The target is a bacterial protein containing a thioredoxin-like fold domain. Its site consists of two helical stretches and neighbouring loops, where nonpolar and aromatic side chains lie beside several acidic ones.

Target sequence: MTSNGSIHIEIIHQGDHCASCQYMADAVEEVIPKYNDSIRFTKVEYTKSKVHARRFYDLSVSLYGEEELKKRMRCAPIPSLFIDGELIFDVIPPRDELINAIDSAFKKCGISAL

The starting binder is a helical miniprotein of 73 residues: MLKLLKKFAKAKSKEEYKKLLKEFKEKYGNDEEGLDFLEAIAKSEKKYDEKKFKRQVDWIIRIYLRRRRRKSQ

Predicted starting complex, target first:
């Protein structure tokens, strides 16, 4: 399948001491060459960057709403994988599930012109 | 450690996985690399059904071995 768009994969990442974060990132790193340059991959290392901390907050708001986030301090899961701002995995997926999710994201991009 | 990881790859039921996880935790629970492996699969053991968990564990084992090779002997 060829697509003119690209997708953005983001992993909520706690840094070097988070083994599950590193494993999820490594899983993504292994599959993204299959798609050439069509995937932007960002490790949202919220403890190391104010820009990434803001992104972590924004993604958490998208999941739970700002009121719930402030009241309960609920955040996006760590680690978790978002595609184009949508939470897709909150545990490390099997390889086939990750590929299916990426393929589905490209299909939505091609179908959803608006 | 390698022998035990190969047993995970051959396991065919959740009961076998539970026994292997118990053995792994007993032998490697104080080993940093072993704890990292256990952390990587912890949520999926509870969340995934048997078939999906097996596929995920096979994947994580490959990633674990690749990571150890990078640290090189």
């Amino acid at each position: 399948m060829t697509s003119n768009g690209s997708i953005h994969i983001e992993i909520i990442h706690q840094g070097d001491h988070c083994a599950s974060c590193q494993y999820m990132a490594d899983a993504v790193e292994e599959v993204i060459p299959k798609y050439n340059d069509s995937i932007r991959f960002t490790k949202v290392e919220y403890t190391k960057s104010k820009v990434h901390a803001r992104r972590f907050y924004d993604l958490s708001v998208s999941l739970y709403g700002e009121e719930e986030l402030k009241k309960r301090m609920r955040c996006a899961p760590i680690p978790s994988l978002f595609i184009d701002g949508e939470l897709i995995f909150d545990v490390i997926p099997p390889r086939d599930e990750l590929i299916n999710a990426i393929d589905s994201a490209f299909k939505k991009c091609g179908i959803s012109a608006l | 450690m390698l022998k035990l990881l190969k047993k995970f790859a051959k396991a065919k039921s959740k009961e076998e996985y539970k026994k292997l996880l118990k053995e792994f935790k007993e032998k490697y629970g104080n080993d940093e690399e072993g704890l990292d492996f256990l952390e990587a699969i912890a949520k999926s053991e509870k969340k995934y059904d048997e078939k999906k968990f097996k596929r995920q564990v096979d994947w994580i084992i490959r990633i674990y071995l690749r990571r150890r090779r990078r640290k090189s002997q």

All structures and binding outcomes here come from computation, and none has been measured.

At the start, the binder's fourth helix lays W59, I60, I63 and Y64 across a target surface that includes Y23, A27, I92 and P94, while its arginines pair with target D26, E30, D96 and E97. The third helix and the following loop reach target A19, Y23, D90 and V91. Each variant is compared with the parent sequence, meaning the best design so far, and its replacements are kept only if it improves on that parent.

## Variant 1

The binder receives A40L, K52F and R70L. In the parent sequence, A40 rests on target Y23, K52 lies against target P94 and E97, and R70 forms a salt bridge with target D26. Predicted affinity is much lower. L40 and F52 touch more of the target, but L70 loses the bridge, and binder Y48 loses its hydrogen bond to the target I92 backbone. The added nonpolar contact apparently cannot pay for the lost polar interactions.

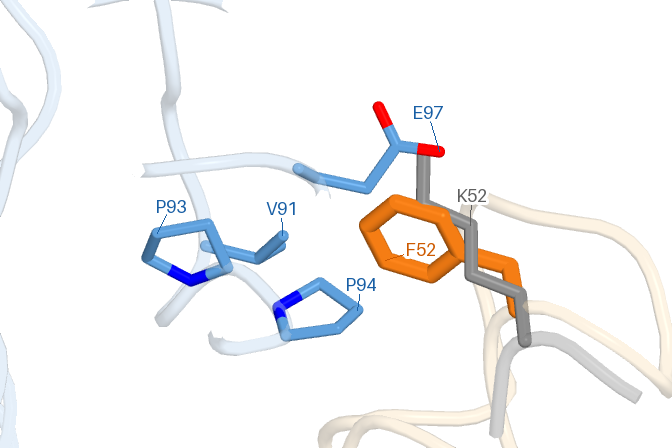
K52F is shown with target V91, P93, P94 and E97, with the old side chain gray, the new one orange and the target's residues blue. In every panel, a dashed line is a polar contact in that particular model; the discussion ignores those that don't recur across predictions.

## Variant 2

R62E reverses the charge of a fourth-helix residue that has no lasting contact with the target. The variant is superior by the score and becomes the parent sequence. E62 forms a salt bridge with target R95, and binder E39 gains a hydrogen bond to the target A19 backbone. The new charge pair probably outweighs the repulsion from nearby target E30.

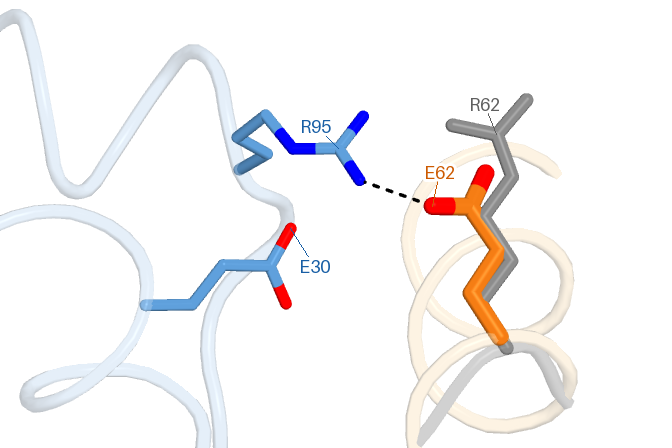
R62E is shown with target E30 and R95.

## Variant 3

E33F, K47F and I63W introduce aromatic rings. Binder E33 grazes target Y23, loop residue K47 pairs with target D90 and touches V91, and I63 sits against target Y23, D26 and A27. The result is far inferior by the score, and the binder cannot be placed reliably. Tryptophan may be too large for the space at 63, though losing the K47 bridge could also matter.

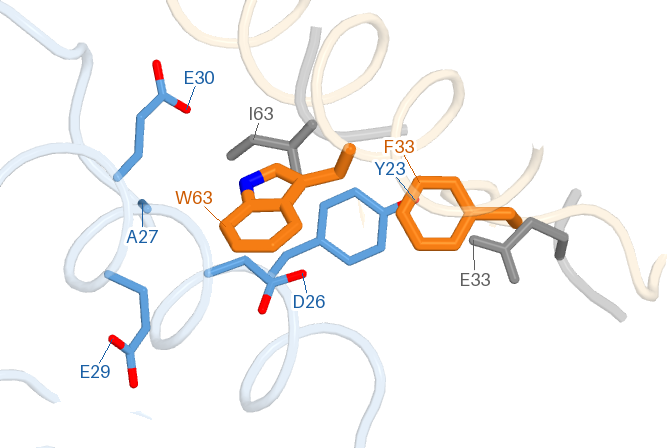
I63W and E33F are overlaid on the earlier pose, near target Y23, D26, A27 and E30.

## Variant 4

The replacements are D36W, I60T and E62D. Binder D36 contacts target A19, I60 nestles against target Y23 and I92, and E62 pairs with target R95. Predicted affinity is far lower, with no dependable model of the complex. Threonine puts a hydroxyl into a nonpolar contact, aspartate shortens the reach toward R95, and tryptophan may crowd A19, so any of the three could be responsible.

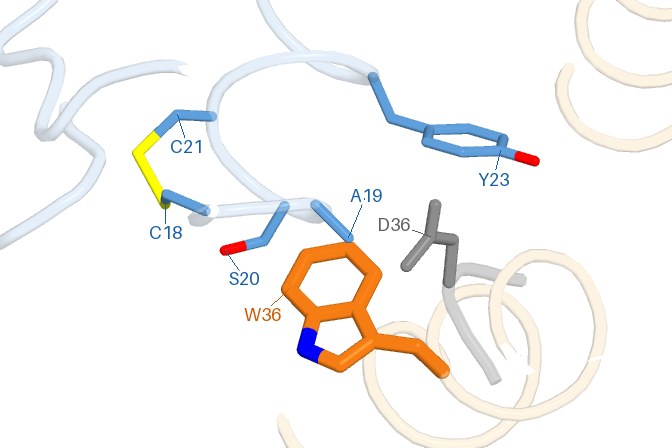
D36W is overlaid on the earlier pose, near target C18, A19, S20 and Y23.

## Variant 5

E33R, D36S and S44I all fall in the binder's third helix. D36 lies on target A19, while E33 and S44 only brush target Y23 and V91, respectively. By the score this variant is greatly inferior, and its position on the target is uncertain. The modest original contacts do not explain so large an effect.

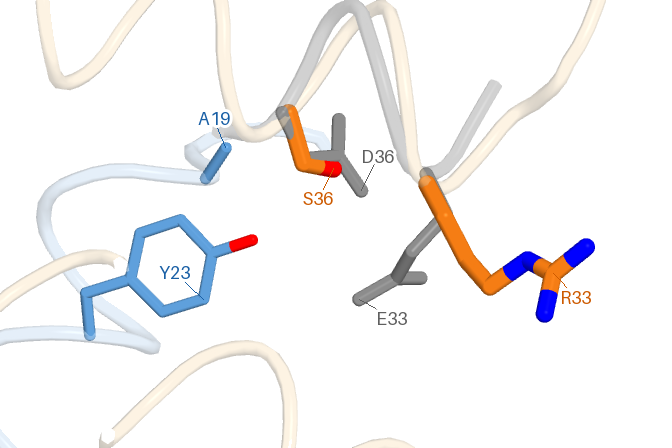
D36S and E33R are shown with target A19 and Y23.

## Variant 6

Next come K43S, K52R and Y64F. Binder K43 touches target V91 and hydrogen-bonds to the I78 backbone, K52 lies on target P94 and pairs with E97, and Y64 meets target Y23. Predicted affinity is higher, and all three enter the parent sequence.

R52 and F64 keep their predecessors' contacts, S43 only skims the target, and binder K47 and Y48 let go of target V91, with Y48 also losing its bond to I92. Arginine may suit E97 better, or phenylalanine may suit Y23, but no replacement can be credited individually.

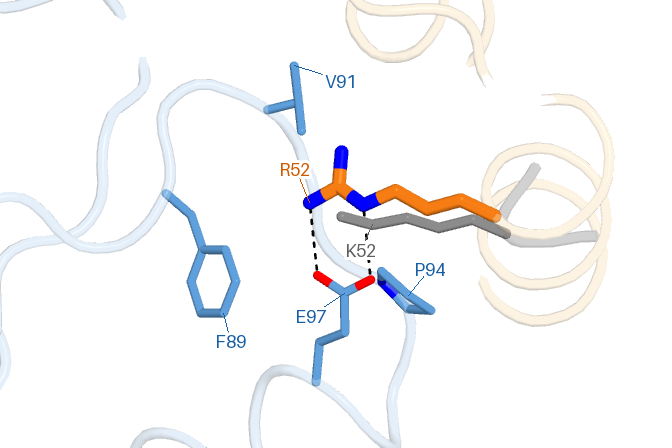
K52R is shown with target F89, V91, P94 and E97.

## Variant 7

This variant combines E32K, Y48P and R66K. Binder E32 and Y48 have no persistent target contact at this stage, and R66 pairs with target E30. It is inferior by the score. K66 does not hold the bridge here, and the links from binder K47 to target D90 and from binder E39 to the target A19 backbone also disappear. Proline may reshape the loop that carries K47.

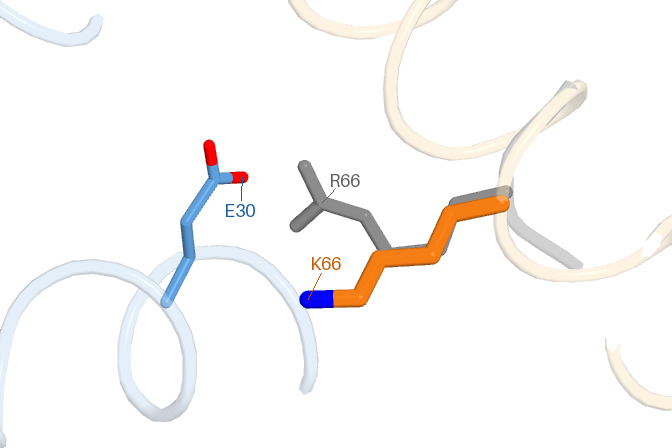
R66K is shown with target E30.

## Variant 8

Y17F and A42L change binder residues that stay off the target, while R66K again changes the partner of target E30. Predicted affinity is lower. This time K66 keeps the bridge, and binder E39 gains a hydrogen bond to the target S20 backbone, but binder K47 separates from target D90. A shift in the binder's own packing could be the cause.

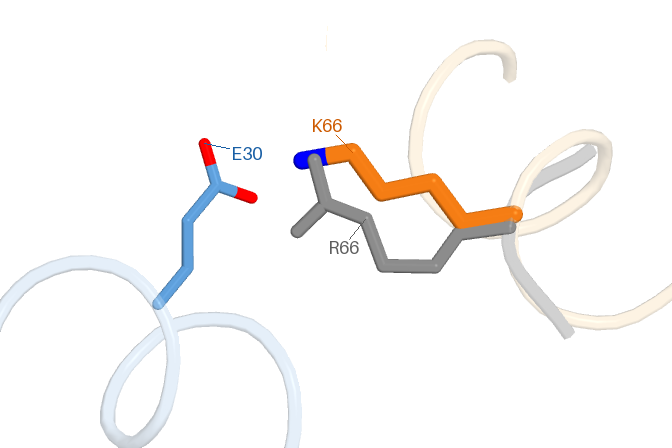
R66K is drawn beside target E30.

## Variant 9

R66K is now made alone, at the binder position that bridges to target E30. Predicted affinity is essentially unchanged, so the parent sequence stays. Lysine keeps the bridge, suggesting that either positive side chain serves and that the declines in variants 7 and 8 involve their other replacements.

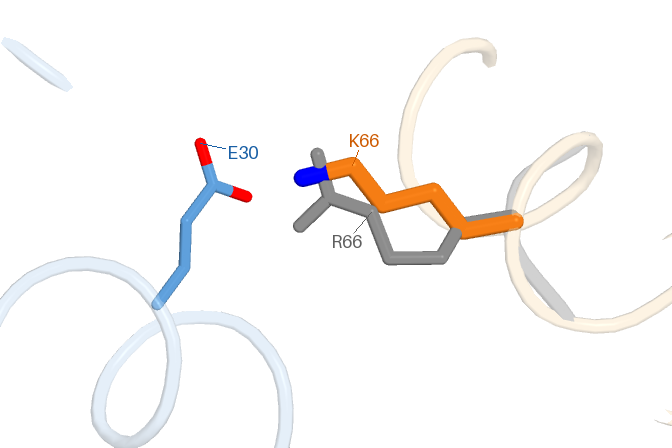
The single replacement R66K is shown with target E30.

## Variant 10

Y17F, E32K and F53Y alter the binder's second, third and fourth helices, at positions without stable target contacts. The variant is inferior by the score. The new residues make no such contacts either, leaving the decline unexplained by the interface. Y17F and E32K each appear in an earlier inferior variant, which makes them suspects, though neither is tested alone.

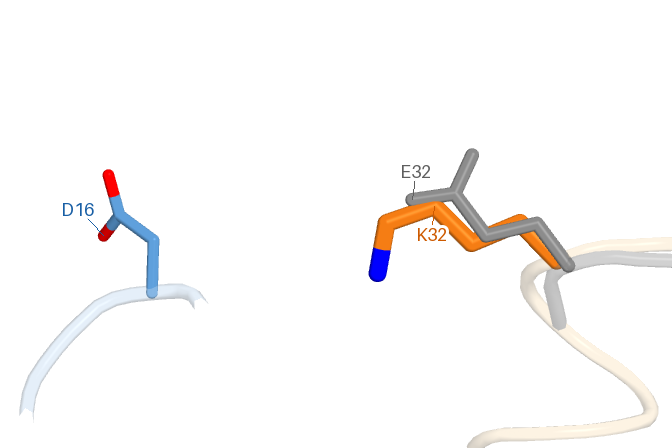
E32K is shown with target D16.

## Variant 11

L4I changes a residue in the binder's first helix, away from the target. By the score, variant and parent sequence are about level, and the replacement is not kept. I4 also makes no contact, as one would expect of a conservative exchange far from the site.

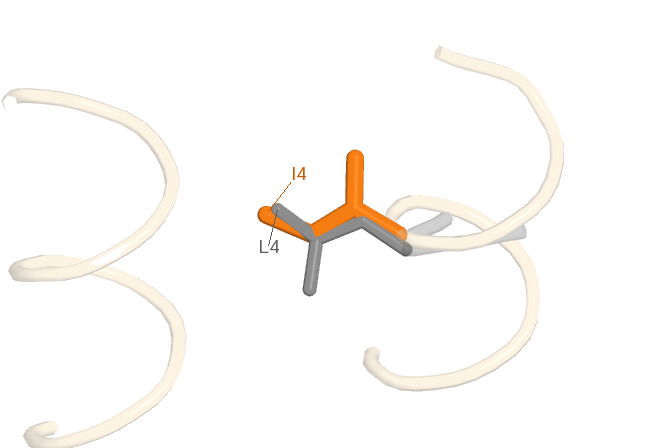
L4I is shown with no target residue close enough to draw.

## Variant 12

The binder takes E39D, A40L and Q56H. E39 hydrogen-bonds to the target A19 backbone, A40 rests on target Y23, and Q56 hydrogen-bonds to the target I92 backbone while touching P94. Predicted affinity is much lower, and no trustworthy binding arrangement emerges. Backbone hydrogen bonds need precise geometry, which aspartate and histidine may not reproduce. A40L also appears in the strongly inferior variant 1.

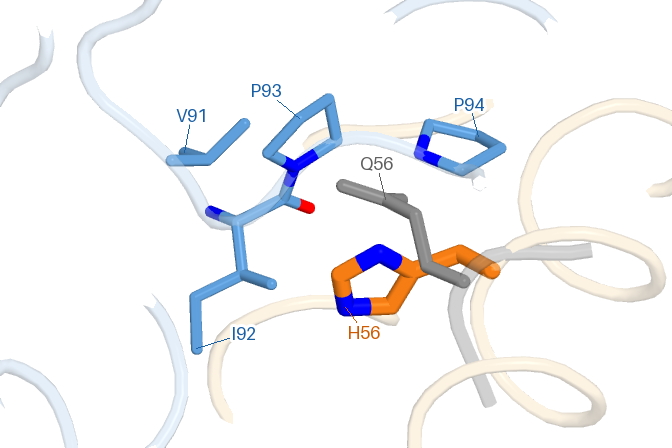
Q56H is shown with target V91, I92, P93 and P94.

## Variant 13

S43K restores the original lysine, alongside K47N and R66K. Binder S43 lightly touches target S20, P79 and V91, while K47 and R66 pair with target D90 and E30, respectively. Predicted affinity is about the same, and the parent sequence is retained. K43 contacts target S20 and K66 keeps its bridge. N47 leaves D90, but binder K46 takes over that pairing, which probably cushions the loss.

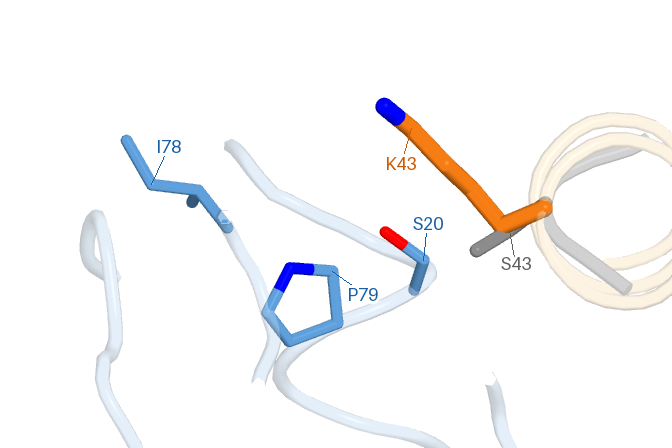
S43K is shown with target S20, I78 and P79.

## Variant 14

E26R and E45A remove binder acids that have no regular target contact, and R66K changes the partner of target E30. The variant is superior by the score and becomes the parent sequence. R26 and A45 stay off the target, K66 keeps its bridge, and binder K47 now lies closely against target D90. Since R66K alone is neutral, the gain probably involves the other two, perhaps because a more positive binder suits this acidic site.

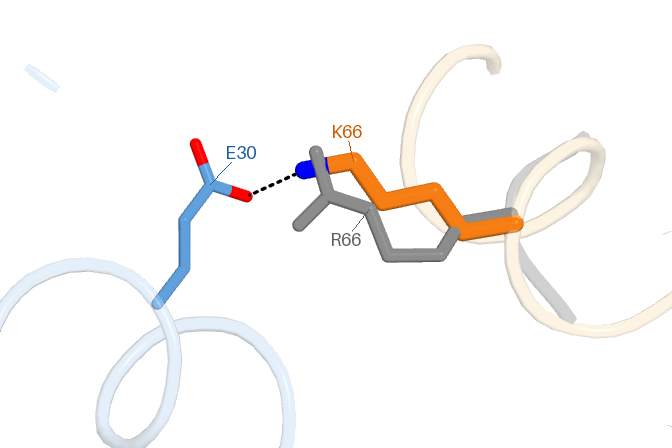
R66K is shown next to target E30.

## Variant 15

R55M, F64L and R70E all lie in the binder's fourth helix. R55 touches target P94 and pairs with D96 and E97, F64 meets target Y23, and R70 pairs with target D26. Predicted affinity is far lower, and the binder's placement is unreliable. Methionine cannot form salt bridges, leucine gives up the aromatic ring, and glutamate would repel D26, so the penalties may add up.

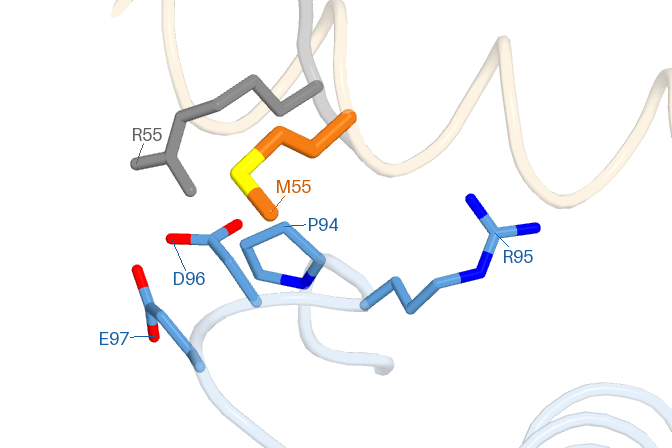
R55M is overlaid on the earlier pose, near target P94, R95, D96 and E97.

## Variant 16

The replacements are R55Y, W59Y and K66L. Binder R55 pairs with target D96 and E97, and K66 with target E30. W59 touches target A27, V31, P93, P94, R95 and L98 and hydrogen-bonds to E30. The variant is far inferior by the score, without a convincing model of the complex. Tyrosine probably fills this pocket less fully than tryptophan, but two positive charges are lost at the same time.

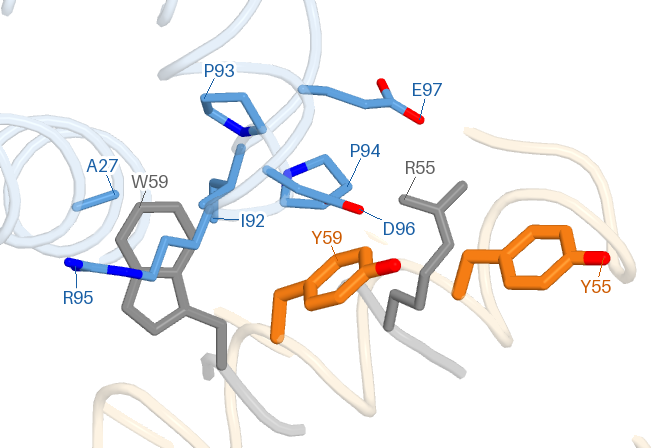
W59Y and R55Y are shown with target A27, I92 and P93 through E97.

## Variant 17

A40P alone replaces the third-helix alanine that rests on target Y23. Predicted affinity is much lower. P40 touches target A19, Y23 and I92, while binder K47 loosens against target D90. Proline lacks the backbone hydrogen that a helix needs, so distortion is likely. Together with both A40L variants, this suggests that the position prefers a small, helix-friendly residue.

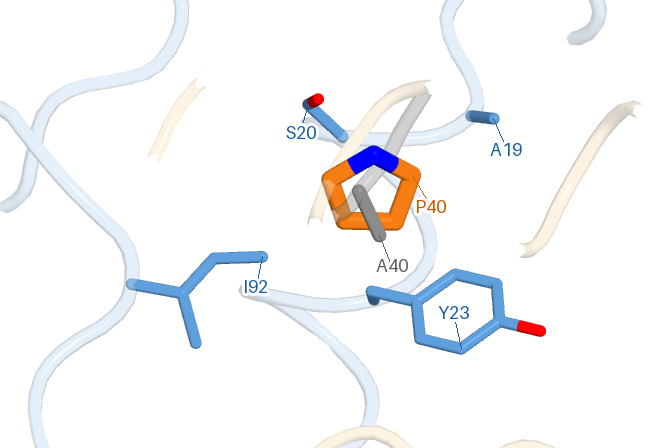
A40P is shown with target A19, S20, Y23 and I92.

## The resulting design

The best design overall is variant 14, carrying E26R, K43S, E45A, K52R, R62E, Y64F and R66K. Its predicted affinity is much higher than that of the starting binder, and its interface is modelled with confidence.

Final sequence: MLKLLKKFAKAKSKEEYKKLLKEFKRKYGNDEEGLDFLEAIASSAKKYDEKRFKRQVDWIIEIFLKRRRRKSQ

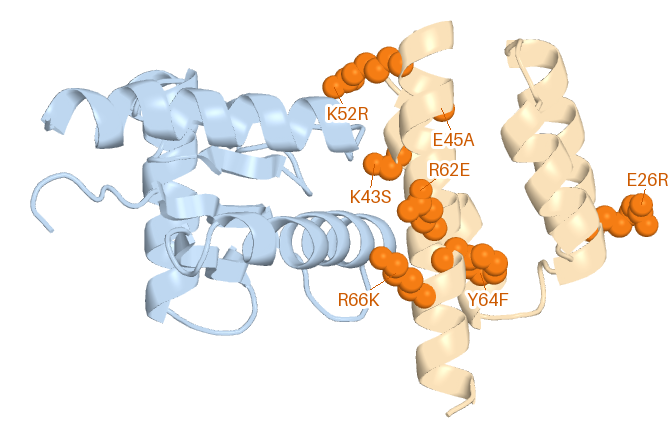
The final complex is shown with the target pale blue, the binder pale orange and the side chains that differ from the start as orange spheres.

The predictions favor a nonpolar centre on the binder's fourth helix: tryptophan at 59 in the pocket between target A27 and P94, and isoleucines at 60 and 63 and an aromatic ring at 64 around target Y23. Binder Q56 and E39 add hydrogen bonds to the target backbone, and alanine fits at 40.

Around this centre, they favor complementary charges. Positive binder side chains belong at 52 and 55 for target E97 and D96, at 66 for E30, at 67 and 70 for D26, and at 47 or its neighbour 46 for D90. Glutamate at binder 62 answers target R95.

The predictions argue against proline or extra bulk at binder 40, resizing the central nonpolar residues, and trading salt bridges for nonpolar contact. Apart from the proline, these warnings rest on combined replacements, so they are less certain for any single position.